# Reshaping a minibinder against a resolvase helix-turn-helix domain

The starting design is a 90-residue minibinder that lays two helices against a mostly helical surface of its target, the helix-turn-helix domain of a Synechococcales resolvase.

Target: MAKRAAVVDRVEEAHCMLSQGYSCTAVVAYLAQSKGVSRRTSQRTVQQGYALIREDIDQANIQRTDLVAQAIHLLMESARVGLKQNNPGAVVGAVAQLDKLCGLGVRK

Starting binder: SPSIPAILIQVLISLLGDLRERFDEGKISARKVKEVVKSLIKLGKTVERRAEAPKDIKEVKKLLKELRAFLKKVKKQEKIDNARNGGKNQ

Predicted structure:
């Protein structure tokens, strides 16, 4: 239990330092010295910190995709209302925004 | 959840259906329908360019064919409407 808590603390600190822009080498050296762990253990800790950064990025992309889908639904409803009101300008405007969102929603 | 191109294909299908119905019932002029259909075709072209799944690419290509055929029908009706409205009547 104490060893698991220490591992979690190191990984979270590595995650934080890497997110602040410290170099991999600087974080490895800092953790080896400050936590009293081997250089190999410090290197593994930094690798785990990078894994958390990747997970944060993936989650942020998922949240953005959901927001884009919600925007598409609202624009569709706006187009339908414009059509029922015999207002082609409103329909064309909503469809133009859908077109822009489609171009932005595609990832490389 | 479905991709953005897949969602937009369903949006295009739905809007085209509503537009056809209003056009056929005479509730919207051919000129106004033409403006909307051209916008739907532009969106469909963007969806075709961005779609990655072969199913979605095939479906939007079929939808673009339908939109272009409908545009041709609408343009024909617009010419008829213009001749009636723009012609000199006593």
């Amino acid at each position: 239990m104490a060893k698991r808590a220490a591992v979690v603390d190191r990984v979270e600190e590595a995650h934080c330092m890497l997110s602040q822009g410290y170099s991999c080498t600087a974080v490895v050296a800092y953790l080896a010295q400050s936590k009293g762990v081997s250089r190999r253990t410090s290197q593994r800790t930094v690798q785990q910190g990078y894994a958390l950064i990747r997970e944060d990025i993936d989650q942020a992309n998922i949240q953005r995709t959901d927001l884009v889908a919600q925007a598409i639904h609202l624009l569709m409803e706006s187009a339908r209302v414009g059509l029922k009101q015999n207002n082609p300008g409103a329909v064309v405007g909503a469809v133009a925004q859908l077109d822009k969102l489609c171009g932005l929603g595609v990832r490389k | 959840s479905p991709s953005i191109p897949a969602i937009l294909i369903q949006v295009l299908i739905s809007l085209l259906g509503d537009l056809r119905e209003r056009f056929d019932e005479g509730k919207i002029s051919a000129r106004k329908v033409k403006e909307v259909v051209k916008s739907l075709i532009k969106l469909g072209k963007t969806v075709e360019r961005r779609a990655e799944a072969p199913k979605d690419i095939k479906e939007v290509k079929k939808l673009l064919k339908e939109l272009r055929a409908f545009l041709k029908k609408v343009k024909k009706q617009e010419k008829i409407d213009n001749a009636r409205n723009g012609g000199k009547n006593q």

On binder helix 1, Leu8, Val11 and Leu15 cover nonpolar target residues, while Ser14 and Asp18 engage the target's Arg80. On helix 2, Val36, Ser39, Leu40 and Leu43 lie along the target's Val91, Val92 and Val95, and Thr46 hydrogen-bonds to target Asp99.

All structures and binding effects here are computed, not measured. Each round applies swaps to the baseline, the best binder so far. Residues belong to the binder unless assigned to the target.

## Round 1: L19A and L40F

This pair is predicted to bind better. On helix 2, Leu40 meets only target Val95, whereas the larger Phe40 also reaches target Val91. Position 19 on helix 1 just grazes target Leu83 either way, and contacts appear elsewhere with the target's Leu83 and Asn86. The ring plausibly covers more nonpolar surface, though neither swap is tested alone. Both enter the baseline.

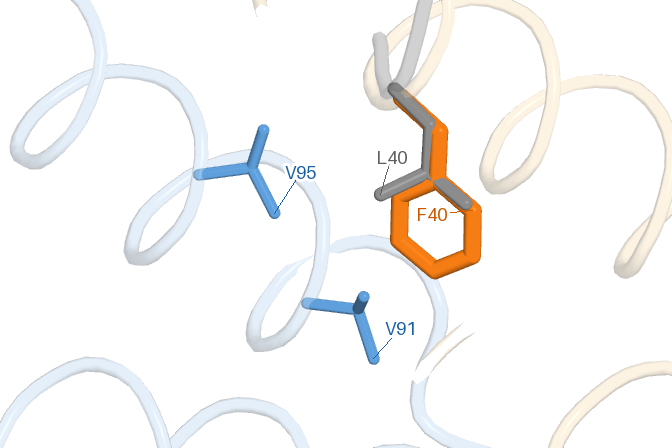
L40F beside target Val91 and Val95, with the old side chain gray, the new one orange and target residues blue. These views use one predicted model apiece and draw its polar contacts as dashes; a bond that most other predictions lack is treated as absent in the text.

## Round 2: L8M and D18R

With these helix 1 swaps, predicted affinity is about the same, so the baseline stays. Met8 keeps leucine's contacts with the target's Ile72, Leu98 and Cys102. Arg18 replaces a salt bridge to target Arg80 with a nearby like charge, and Ser14 loses its hydrogen bond there. The contacts do not explain why this costs so little.

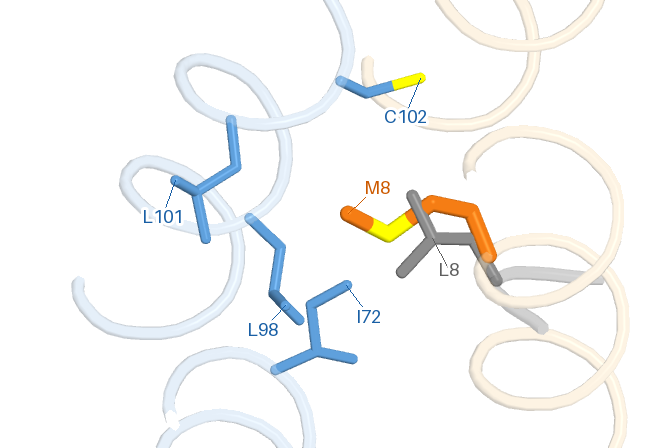
L8M among target Ile72, Leu98, Leu101 and Cys102.

## Round 3: I7Q

I7Q is superior by the score and is carried forward. In the baseline, Ile7 on helix 1 only brushes target Ile72, while Gln7 rests against it. Glutamine's longer reach may let its methylene groups make contact while its amide stays near water.

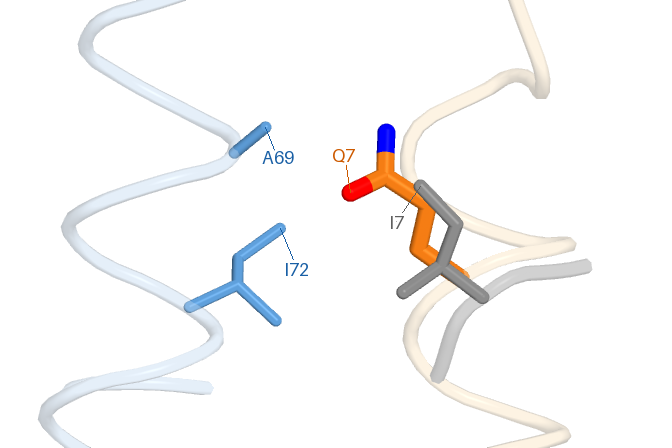
I7Q beside target Ala69 and Ile72.

## Round 4: L43P

L43P is predicted to impair binding and is dropped. Leu43 touches the target's Val95, Leu98 and Asp99, and proline gives up Leu98. Ser39 and Thr46 also lose contacts, although Lys42 gains a salt bridge to target Asp99. Proline lacks a backbone amide hydrogen, so it may disturb helix 2 as well.

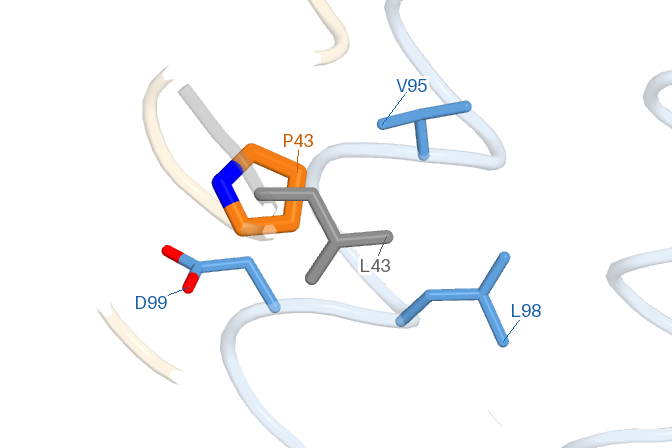
L43P facing target Val95, Leu98 and Asp99.

## Round 5: S39F and V47M

These helix 2 swaps give far lower predicted affinity and are discarded. Phe39 adds target Ala96 to serine's contacts, and Met47 meets target Leu104 where valine skimmed target Cys102. However, Leu8, Val36 and Leu43 lose the target's Ile72, Leu83 and Val95, respectively. The added bulk may shift the binder off its central contacts.

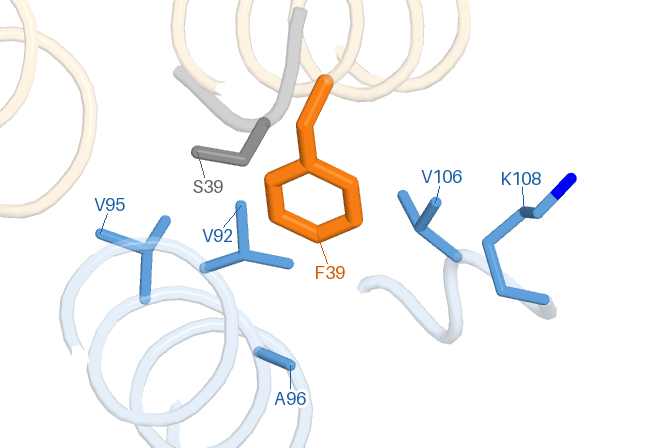
S39F with target residues including Val92, Val95 and Ala96.

## Round 6: T46V and R49Q

This variant is less likely to bind, by the model, and is set aside. Valine resembles threonine in shape but has no hydroxyl, and position 46 loses both its hydrogen bond and its packing with target Asp99. Position 49, also on helix 2, makes no lasting contact either way, so the loss at Asp99 is the likelier cause.

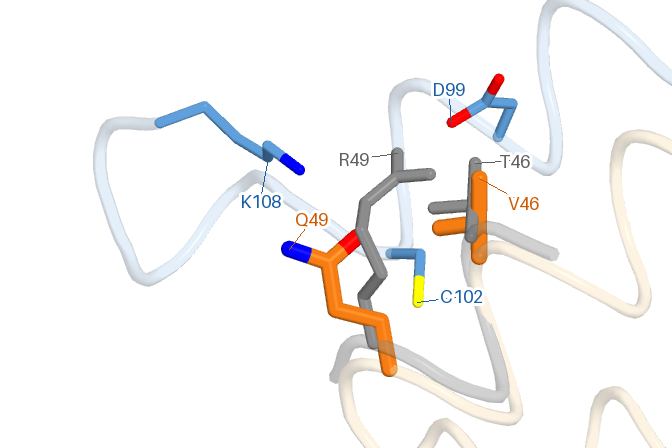
T46V and R49Q with target Asp99, Cys102 and Lys108.

## Round 7: I28K and L43M

Together these are predicted to bind far worse, and neither is kept. In the loop between the two helices, Ile28 leans on target Asn86, but Lys28 finds no stable partner. Met43 retains leucine's partners, while Leu15 and Arg22 lose packing against the target's Arg80 and Leu83. A loosened loop could be responsible, but methionine's different shape cannot be excluded.

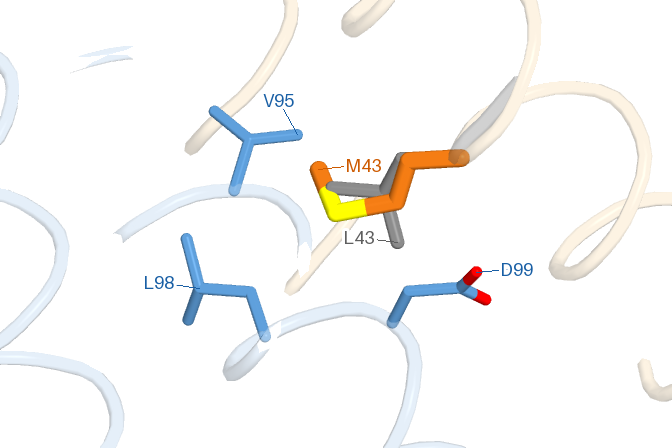
L43M facing target Val95, Leu98 and Asp99.

## Round 8: R50S

R50S is roughly level by the score, leaving the baseline in place. Arg50 on helix 2 lies against target Cys102, which the short serine hardly reaches. Ile4 meanwhile gains the target's Ile72 and Gly105. The arginine's contact seems dispensable, or is offset by those gains.

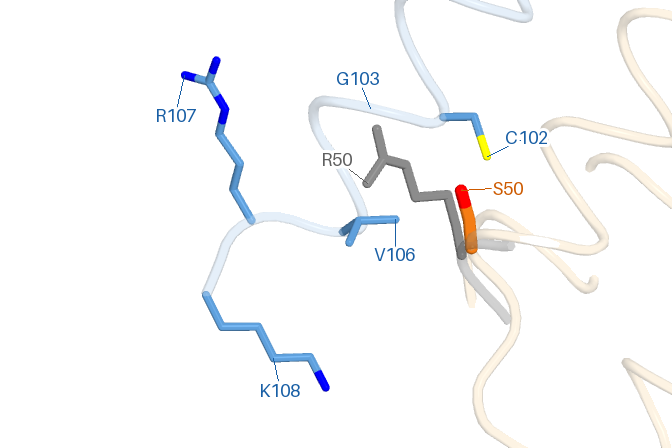
R50S with target residues including Cys102, Gly103 and Val106.

## Round 9: R22V and I28M

These swaps are predicted to improve binding, and both join the baseline. Val22 on helix 1 still touches target Leu83, but gives up arginine's contact with target Lys84 and its hydrogen bonds to the target's Leu83 backbone and Asn86. Met28 keeps target Asn86 and adds Leu83, while Lys32 now hydrogen-bonds to that asparagine. Nonpolar cover around target Leu83 may outweigh the lost bonds.

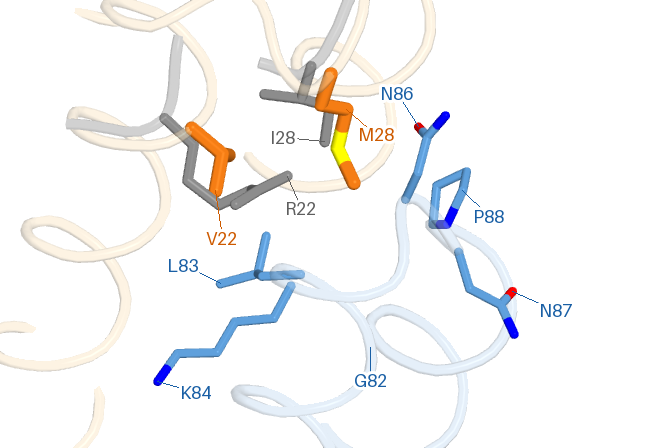
I28M and R22V with target residues including Leu83, Lys84 and Asn86.

## Round 10: K32D and T46S

Predicted binding hardly changes with this helix 2 pair, which is not adopted. Asp32 stays against target Pro88 but loses the hydrogen bond to target Asn86. Ser46 sheds threonine's packing yet preserves the hydrogen bond to target Asp99. Read alongside round 6, this suggests that the hydroxyl matters more than the methyl group.

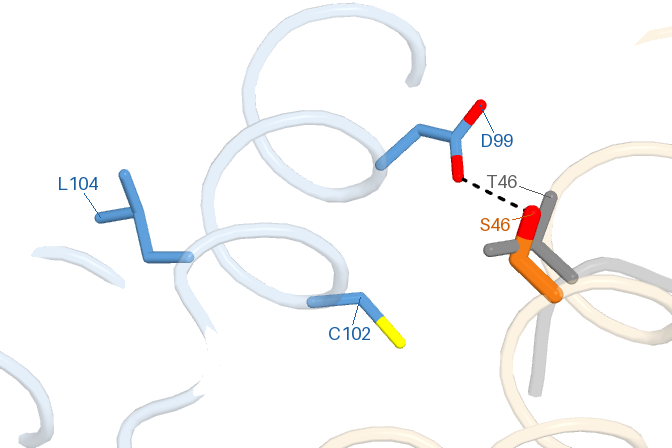
T46S beside target Asp99, Cys102 and Leu104.

## Round 11: L15Y and R50F

This combination is far inferior by the score and is dropped. Leu15 on helix 1 sits against the target's Met76, Ala79 and Arg80. Tyr15 leaves that arginine, reaches the target's Val95 and Leu98, and hydrogen-bonds to the target backbone at Leu75 and Met76. Phe50 adds the target's Gly103 and Val106. Extra contacts need not mean a better predicted fit.

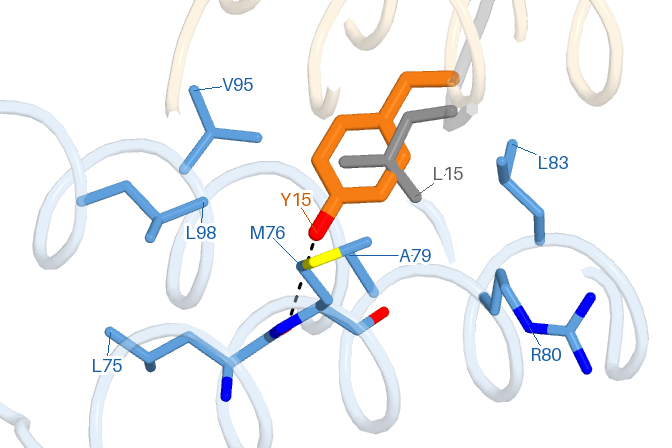
L15Y among target residues including Leu75, Met76, Ala79, Val95 and Leu98.

## Round 12: L43R

Predicted affinity is lower with L43R, so leucine stays. Arginine forms a salt bridge with target Asp99 and touches target Ala96, but loses target Leu98. Ser39 and Thr46 lose packing too. The charge pair apparently cannot repay the missing nonpolar contact.

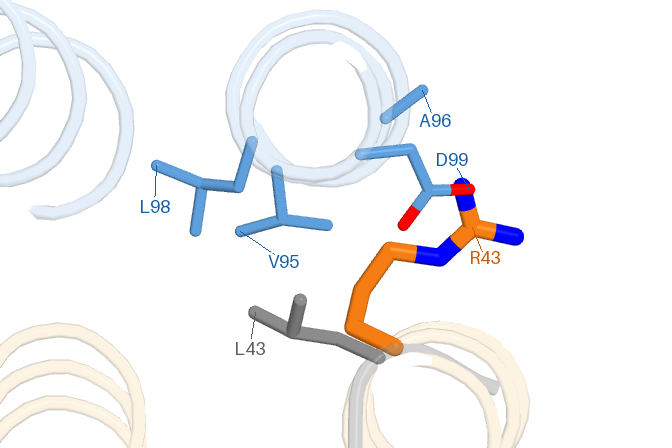
L43R facing target Val95, Ala96, Leu98 and Asp99.

## Round 13: E35N

E35N is about as likely to bind as the baseline, by the model, and is not retained. Glu35 on helix 2 only skims the target's Pro88 and Val92, and Asn35 skims just the latter. The position probably lies too near the rim to matter much.

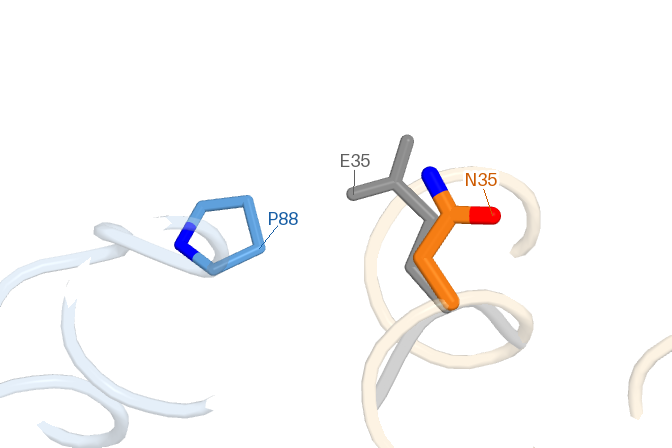
E35N near target Pro88.

## Round 14: S1T and L43H

This pair is predicted to bind worse and is left behind. At the binder's N-terminus, Thr1 makes firmer contact with target Thr65 than serine does. His43 hydrogen-bonds to target Asp99 but loses target Leu98, and Ser39 slips off target Val95. Proline and arginine show the same losses, which points to position 43.

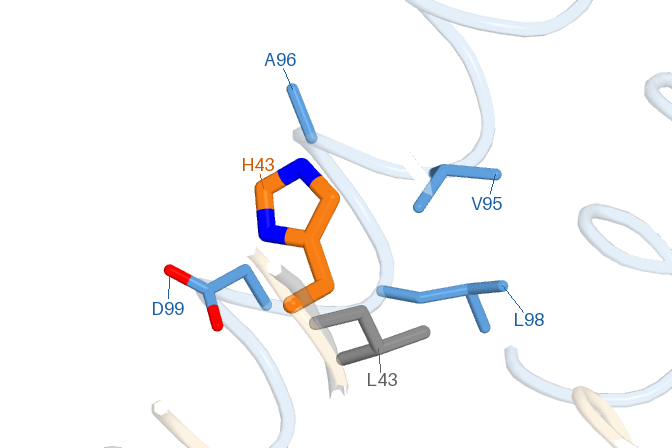
L43H facing target Val95, Ala96, Leu98 and Asp99.

## Round 15: L15Y

On its own, L15Y gives far lower predicted affinity and is rejected. Tyrosine again bonds to the backbone of target Met76 and reaches target Val95 while leaving target Arg80. Gln7 and Val22 lose the target's Ile72 and Leu83, as though the ring pries helix 1 away. This swap could by itself account for round 11.

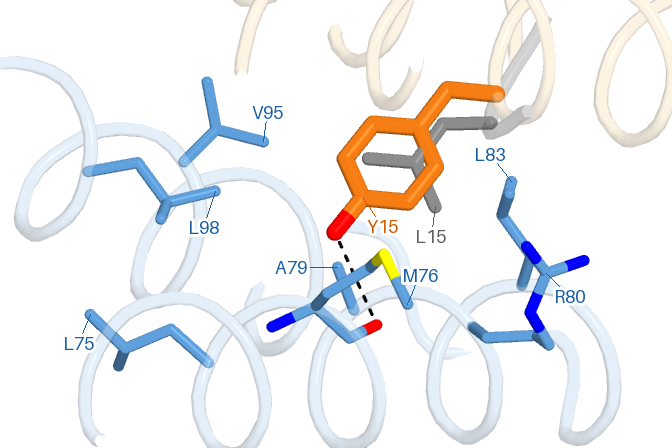
L15Y among target residues including Met76, Ala79, Arg80 and Val95.

## Round 16: K27L and E35K

These swaps leave predicted binding essentially unchanged, and the baseline stands. Loop position 27 only brushes target Asn86, whether lysine or leucine. Lys35 reverses the charge and keeps a glancing contact with target Val92, again suggesting a tolerant rim.

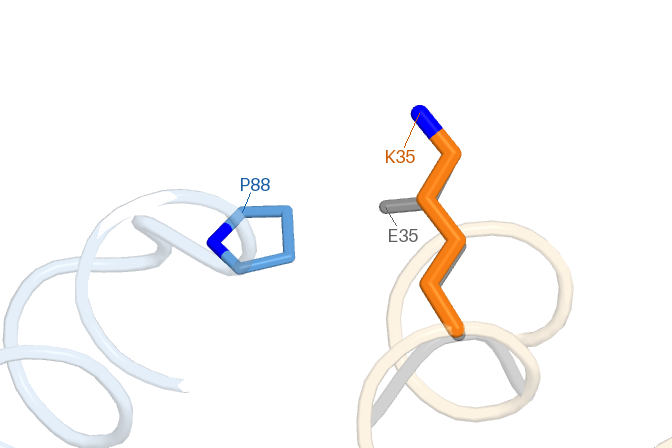
E35K near target Pro88.

## The final design

The best design carries I7Q, L19A, R22V, I28M and L40F. It is predicted to bind far better than the start, and its interface is modelled with confidence.

Final binder: SPSIPAQLIQVLISLLGDAREVFDEGKMSARKVKEVVKSFIKLGKTVERRAEAPKDIKEVKKLLKELRAFLKKVKKQEKIDNARNGGKNQ

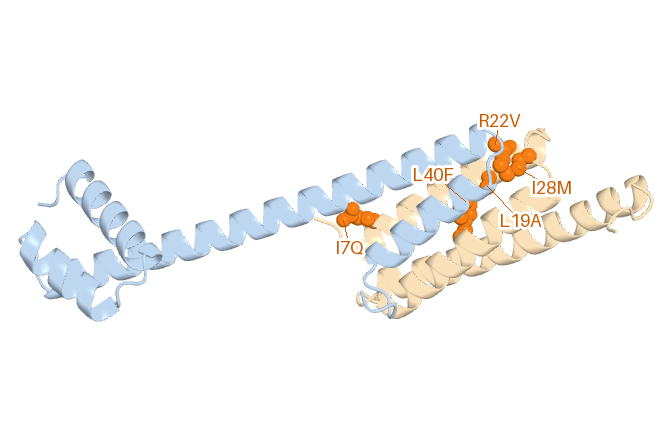
The final complex, with the target pale blue, the binder pale orange and side chains that differ from the start as orange spheres.

## What this target wants

The predictions favor a nonpolar core of well-matched size: Leu15 against the target's Met76 and Ala79, and Leu43 against its Val95 and Leu98. Leucine or methionine serves at position 8. They also favor Phe40 over the target's Val91 and Val95, and Val22 with Met28 around its Leu83, though this evidence comes from paired swaps.

Among polar side chains, the model prefers Gln7 beside target Ile72 and, apparently, a hydroxyl at position 46 for target Asp99. Positions 27 and 35 look tolerant, and the salt bridge to target Arg80 seems optional.

The predictions argue against tyrosine at 15 and proline or polar residues at 43, and against combining S39F with V47M or I28K with L43M. New contacts are a poor trade when they displace the nonpolar core.